Edits to a nanobody against SdhE

The target was the FAD assembly factor SdhE from Rhodobacterales.

Target sequence: MKQSSSKEPRDIREKRLRMRSMRRGTKEMDIILEGFVAMSLSNFDNGTLDEYEALLDENDQDLYQWISGQTDIPSQHTKVINLIKTYLHHKRG

Starting nanobody, numbered sequentially along its chain: QVQLVESGGGLVQAGGSLRLSCAASGSISKFKSMGWYRQAPGKQRELVAAIYSNGATIYADSVKGRFTLSRDNAKNTVYLQMNSLKPEDTAVYYCNVYESNDYWGQGTQVTVSS

The two are predicted to dock like this:
């Protein structure tokens, strides 16, 4: 079984993604993503986790611009960015 | 337009259970989230639980493990099963549907006596 295609245990994957979420390049993105994963990550199915992991490969300037609505969201990130915006909606309200 | 009708609130002793229902009229196929908020006297309204459009659910830390949110698409209804209720759960509970704007139910009172 190829190492890159083998299943990572869910708890290990969540730990890794939480670390990547908290260790960004900007304070704003650290706060947003840390709160989002604390509230949401354990509830995602594997497909949504895959999409979130792909989002984490993007740089913080792009993430912030998409989340704040300054630029259009790329189609491959629309679902997860909208989840983050919905989280922020609930947090602010 | 979406209209929300809550039911299931009431008075219950600590440790007890209640099940809240929220029946939606109109289209909910475009929602971003559906769920429940609550507001206790003198406090700000807070999120209790929400289900995202992709099926993922979130819960406030204070209710994790005790409350369960579920959705019955055939009846356009969401449910909040509240177990192991505590006096601090006393509040008016509001159904919420979020799409471009928030839609709110009328509120249903939940009172948990010690």
């Amino acid at each position: 079984m190829k190492q890159s295609s083998s299943k990572e245990p869910r708890d290990i994957r969540e730990k890794r993604l939480r670390m990547r979420s908290m260790r960004r390049g900007t304070k704003e993105m650290d706060i947003i993503l840390e709160g989002f994963v604390a509230m949401s990550l354990s509830n995602f199915d594997n497909g949504t986790l895959d999409e979130y992991e792909a989002l984490l490969d993007e740089n913080d300037q792009d993430l912030y611009q998409w989340i704040s609505g300054q630029t259009d969201i790329p189609s491959q990130h629309t679902k997860v960015i909208n989840l983050i915006k919905t989280y922020l909606h609930h947090k602010r309200g | 337009q979406v209209q929300l009708v809550e039911s299931g609130g009431g008075l219950v002793q600590a440790g007890g259970s209640l099940r809240l229902s929220c029946a939606a009229s109109g289209s909910i196929s475009k929602f971003k989230s559906m769920g429940w908020y609550r507001q206790a006297p003198g406090k700000q309204r807070e999120l209790v639980a929400a289900i995202y459009s992709n099926g993922a659910t979130i819960y406030a830390d204070s209710v994790k493990g005790r409350f369960t949110l579920s959705r019955d698409n055939a009846k356009n209804t969401v449910y909040l099963q509240m177990n192991s209720l505590k006096p601090e759960d006393t509040a008016v509970y509001y159904c919420n549907v979020y799409e471009s704007n928030d839609y709110w139910g009328q509120g249903t009172q939940v009172t948990v006596s010690s």

Every structure and outcome here is a computed prediction about the interface, and none was measured in a laboratory.

The first mutant changed the binder's Ile58 to Phe in CDR2, where isoleucine had rested against the target's Met39 and Ser40. Predicted affinity fell, so the starting design remained the template, the base for further edits. The mutant could not be placed reliably, and a rigid ring may have fitted this spot less well than an aliphatic chain.

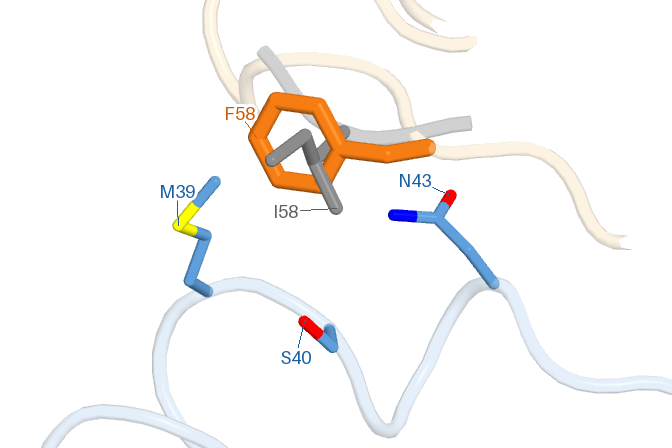
Ile58 to Phe near target Met39, Ser40 and Asn43, with the old side chain gray, the new one orange and target residues blue. Dashes in these pictures mark polar contacts in a single prediction; a bond that most other predictions lack is treated as absent in the text.

In CDR3, Asp102 to Arg replaced a side chain that hydrogen-bonded to the target's His89. This mutant underperformed in silico and was dropped. No dependable binding mode emerged, perhaps because a long, positive arginine could not accept a hydrogen bond as aspartate could.

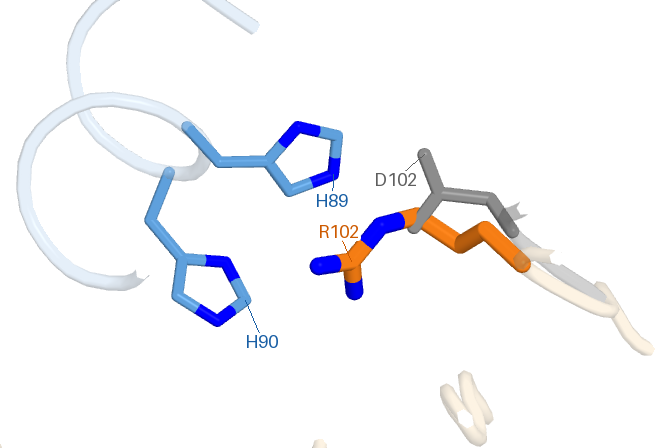
Asp102 to Arg, overlaid on the template's pose, with target His89 and His90.

Tyr98 to Leu, also in CDR3, exchanged a ring that lay against the target's Thr86 and His89. The predicted effect was negative, and tyrosine stayed. The new contacts were uncertain, but leucine, though hydrophobic, lacks the flat face that probably suited the histidine.

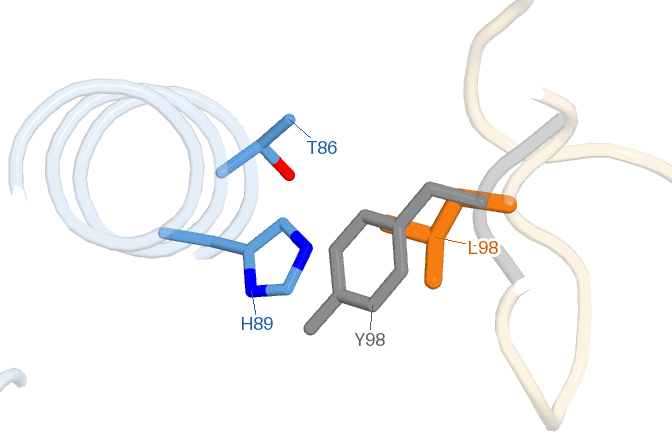
Tyr98 to Leu, overlaid on the template's pose, with target Thr86 and His89.

Tyr98 to Asp put a short acid in place of the same ring beside target Thr86 and His89. Predicted affinity fell, leaving the template unchanged. There was no trustworthy complex to inspect, though aspartate plausibly gave up packing surface while adding a charge that is costly to bury.

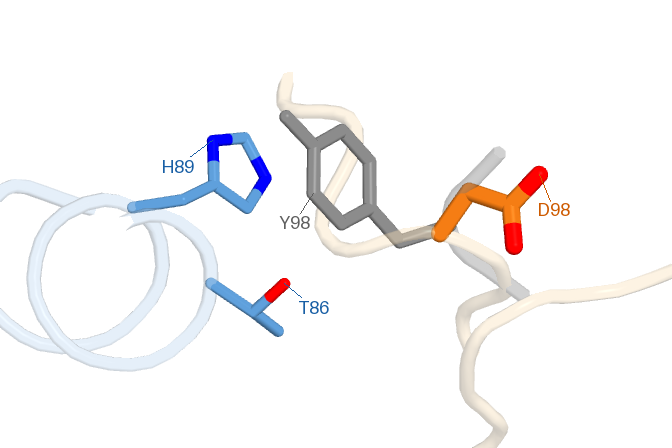
Tyr98 to Asp, overlaid on the template's pose, with target Thr86 and His89.

In CDR1, Lys32 to Asn altered a residue that only grazed the target's Thr86. Predicted affinity rose, and this mutant became the template. Asn32 settled against Thr86, suggesting that a short, neutral amide fitted more snugly beside the small polar threonine in this design.

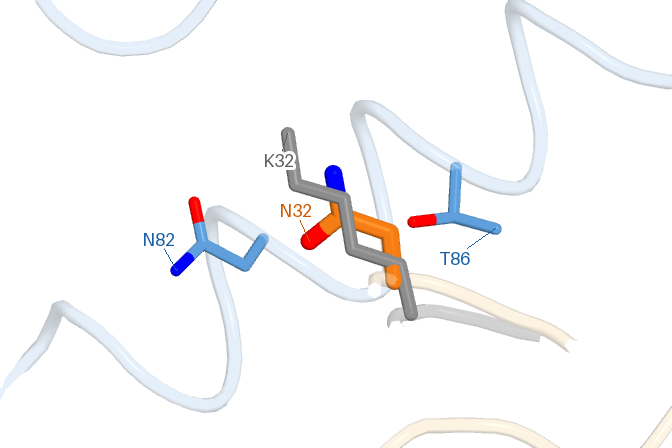
Lys32 to Asn, with target Asn82 and Thr86.

Asp102 to Glu lengthened the binder's hydrogen-bond partner for target His89 by one methylene. The predicted effect was strongly negative, and aspartate was retained. The mutant had no convincing placement. Since the charge was preserved, reach and geometry probably mattered here.

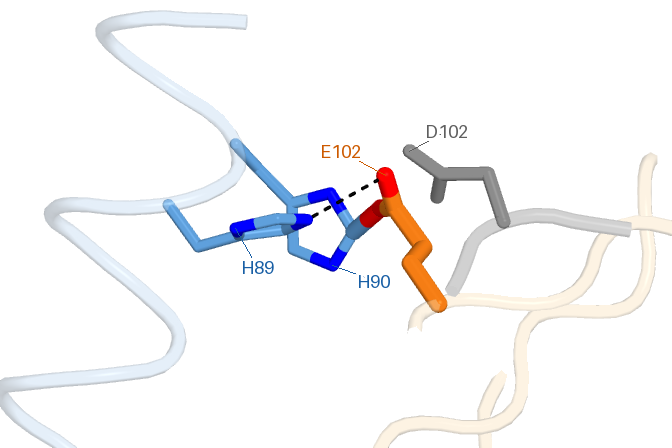
Asp102 to Glu, with target His89 and His90.

Asp102 to Pro swapped the same partner of target His89 for a cyclic residue. It underperformed the template by a wide margin in silico and was discarded. Its contacts could not be established, but proline offers no side-chain hydrogen bond and may also have distorted CDR3.

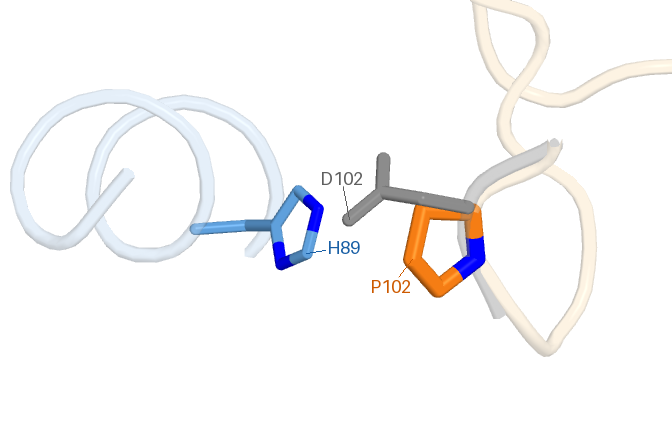
Asp102 to Pro, overlaid on the template's pose, with target His89.

Tyr98 to Ile introduced a branched aliphatic chain where the binder's ring had met target Thr86 and His89. Predicted affinity fell sharply, so the edit was not kept. The binding mode was unresolved. As with leucine, hydrophobicity alone seemed a poor substitute for tyrosine's shape.

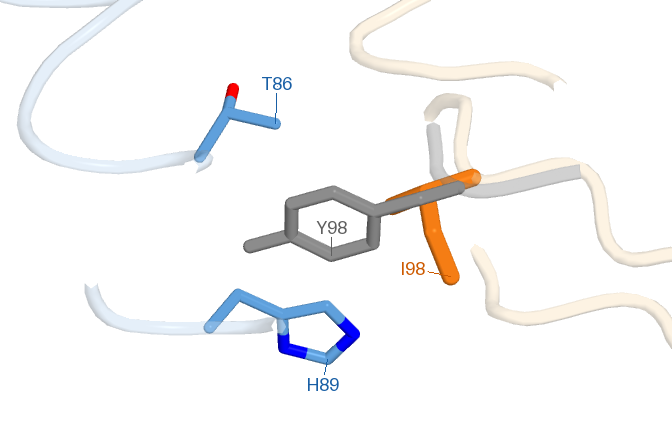
Tyr98 to Ile, overlaid on the template's pose, with target Thr86 and His89.

Ile58 to Met changed a CDR2 residue that, in the current template, leaned on the target's Met39. The mutant outperformed the template in silico and replaced it. Met58 kept the Met39 contact and also reached target His90. An unbranched, flexible chain could probably bridge the two in a way that neither isoleucine nor phenylalanine could.

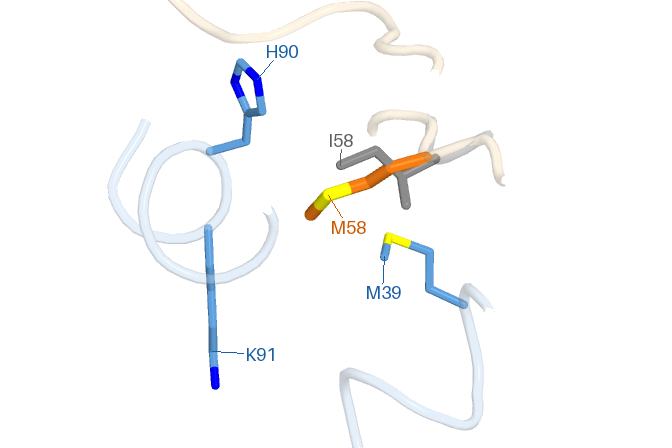
Ile58 to Met, with the old binder overlaid on the new pose, and target Met39, His90 and Lys91.

The next mutant paired Ser33 to Gln in CDR1 with Asp102 to Ser in CDR3. The old residues hydrogen-bonded to target His90 and His89, respectively. Together the edits had a large negative predicted effect, and neither was carried forward. No reliable complex was obtained. Both histidine contacts may have been disturbed, but the loss could not be assigned to either edit.

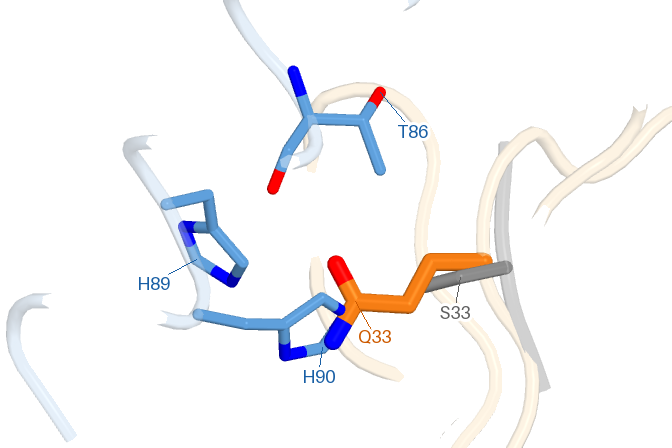
Ser33 to Gln, overlaid on the template's pose, with target Thr86, His89 and His90.

Tyr59 to Val shrank a CDR2 residue that had no consistent contact with the target. The predicted effect was positive, and Val59 joined Asn32 and Met58 in the template. Its backbone formed a hydrogen bond with the backbone of target Met39. Elsewhere, binder Asn32 and Asn54 gained hydrogen bonds to target Asn82 and Thr48, respectively, and binder Ala56 moved its packing from target Ser40 to Phe44. Binder Ala50 lost contact with target His90, as did binder Tyr52 with target Tyr87. Removing the bulky ring probably let the CDR2 backbone approach more closely and the interface resettle.

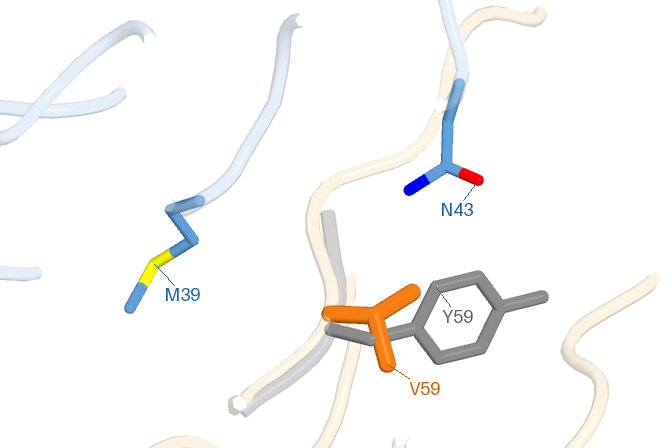
Tyr59 to Val, with the old binder overlaid on the new pose, and target Met39 and Asn43.

Tyr98 to Thr substituted a small hydroxyl-bearing residue for the CDR3 ring on target Thr86 and His89. Predicted affinity fell steeply, and the template stood. The mutant's position was uncertain, but a hydroxyl on so short a side chain apparently could not make up for the ring.

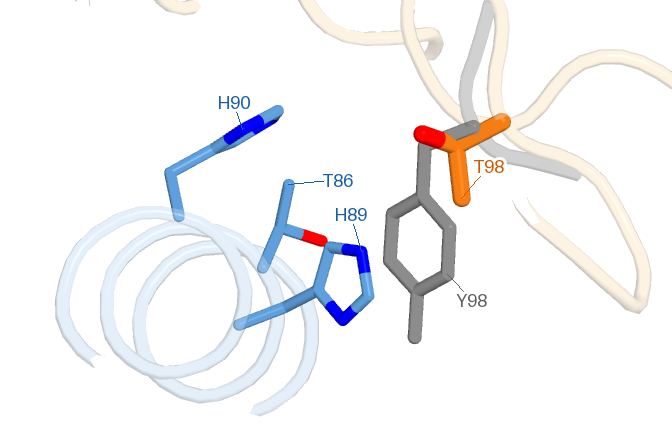
Tyr98 to Thr, overlaid on the template's pose, with target Thr86, His89 and His90.

Asn32 to Lys, which restored the original CDR1 residue, came together with Ser100 to Glu in CDR3. Asn32 had hydrogen-bonded to target Asn82, while Ser100 had no lasting target contact. Predicted affinity rose, and both edits entered the template. Lys32 merely brushed target Thr86, and Glu100 found no stable partner, so the contacts did not explain the gain. Neither edit was tested alone in this template, but the earlier preference for asparagine evidently did not make it essential.

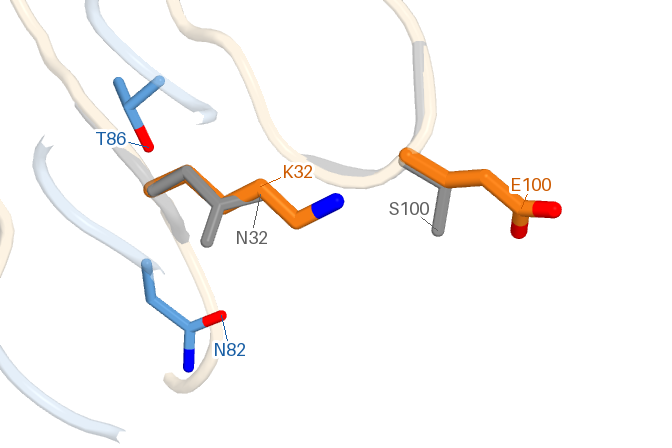
Asn32 to Lys and Ser100 to Glu, with target Asn82 and Thr86.

Val59 to Ala trimmed the binder residue whose backbone bonded to that of target Met39. Predicted affinity was essentially unchanged, and valine stayed in the template. Ala59 preserved the bond, and binder Met58 added a contact with target Ser40. This was consistent with a main-chain interaction that either small side chain could accommodate.

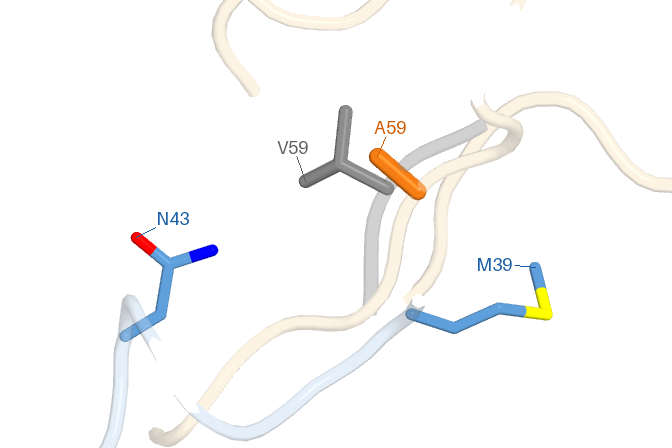
Val59 to Ala, with target Met39 and Asn43.

Asn54 to Asp in CDR2 was combined with Asn96 to Asp in CDR3. Asn54 had hydrogen-bonded to target Thr48 and touched Leu83, whereas Asn96 only skimmed target His90. The pair underperformed in silico and was set aside. Asp54 instead lay against target Lys79 and formed a salt bridge with it, while Asp96 remained marginal. Binder Tyr52 gained a hydrogen bond to the target's Leu83 backbone but lost its packing against Ser40. Binder Met58 picked up target Tyr87, and binder Lys64 lost its bond to the target's Ala38 backbone. The salt bridge may not have repaid the lost contacts, although the new charge at position 96 could also have contributed.

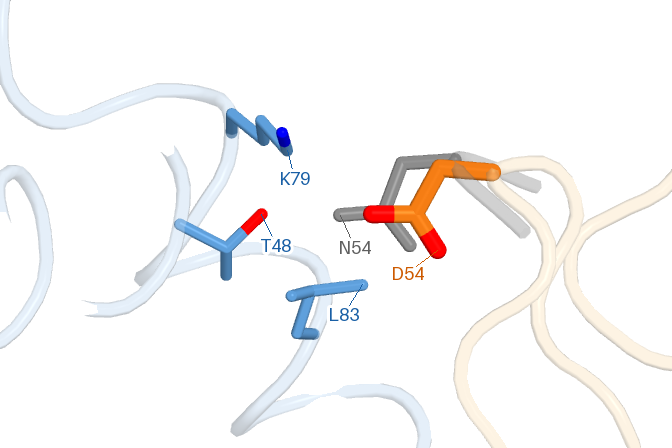
Asn54 to Asp, with target Thr48, Lys79 and Leu83.

Thr57 to Ile and Val59 to Tyr were made together in CDR2. Thr57 had packed against target Asn43 and made two kinds of hydrogen bond with it, backbone and side-chain, while Val59 held the backbone bond to target Met39. The predicted effect was heavily negative, so neither edit was kept. Ile57 retained only the backbone bond, and Tyr59 made just glancing contact with Met39 and Asn43. Losing the hydroxyl and restoring the bulky ring could both have hurt, though their shares were not separable.

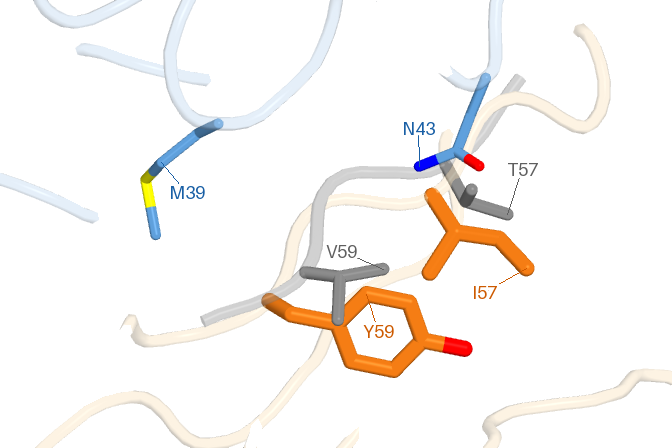
Thr57 to Ile and Val59 to Tyr, with target Met39 and Asn43.

Tyr98 to Asn placed a small amide where the binder's ring had covered target Thr86 and His89. This mutant greatly underperformed in silico and was rejected. Like the other replacements here, it gave no credible binding mode, again suggesting a need for tyrosine's broad aromatic surface.

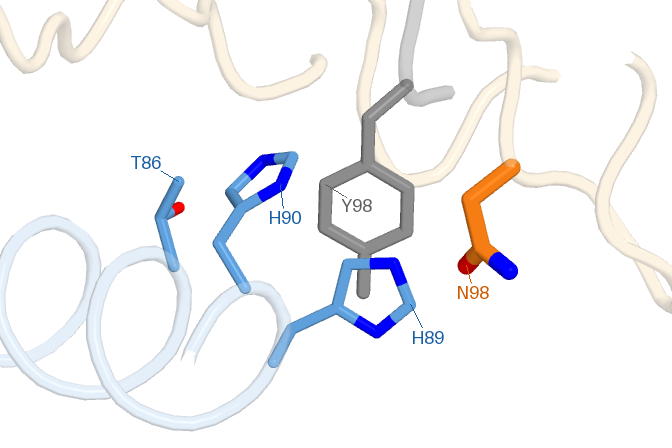
Tyr98 to Asn, with target Thr86, His89 and His90.

Asn54 to Thr changed the CDR2 amide that bonded to target Thr48 and rested on Leu83. Predicted affinity fell, and asparagine was kept. Thr54 touched target Lys79 instead, while binder Met58 lost target Met39 and gained Tyr87. As with aspartate, the Thr48 bond disappeared, suggesting that it depended on the amide's reach and ability to donate a hydrogen bond.

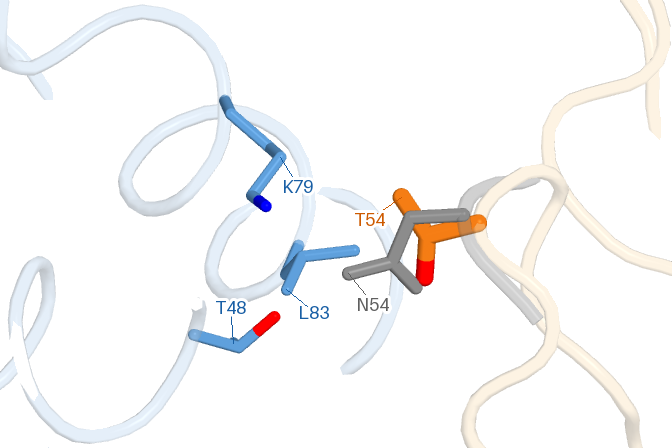
Asn54 to Thr, with target Thr48, Lys79 and Leu83.

The best design carried Ile58 to Met, Tyr59 to Val and Ser100 to Glu, with position 32 back at lysine. It far outperformed the starting nanobody in silico, and its interface was predicted with moderate confidence.

Final sequence: QVQLVESGGGLVQAGGSLRLSCAASGSISKFKSMGWYRQAPGKQRELVAAIYSNGATMVADSVKGRFTLSRDNAKNTVYLQMNSLKPEDTAVYYCNVYEENDYWGQGTQVTVSS

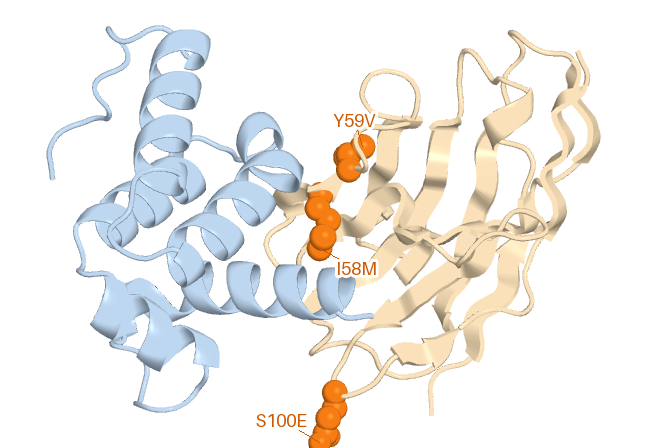
The final complex, with the target pale blue, the binder pale orange and side chains that differ from the start as orange spheres.

The predictions favored a binder that engaged both the target's Thr86, His89 and His90 patch and its stretch from Ala38 to Thr48. At the first, they favored the binder's aromatic Tyr98 and short, acidic Asp102, where every replacement tried lowered predicted affinity, even glutamate. Binder Ser33, Tyr37 and Leu47 surrounded target His90, and binder Tyr52 spanned target Ser40, Leu83 and Thr86, though none of these was edited alone.

Along the second stretch, the predictions favored a neutral amide at binder position 54, a flexible methionine at 58 and a small residue such as valine or alanine at 59, leaving the backbone free to meet target Met39. The hydroxyl of binder Thr57 probably helped at target Asn43, while the preferences at binder positions 32 and 100 remained unsettled. They argued against aromatic rings at 58 or 59, against replacing Tyr98 or Asp102, and against assuming that a new salt bridge would outweigh the contacts it displaced.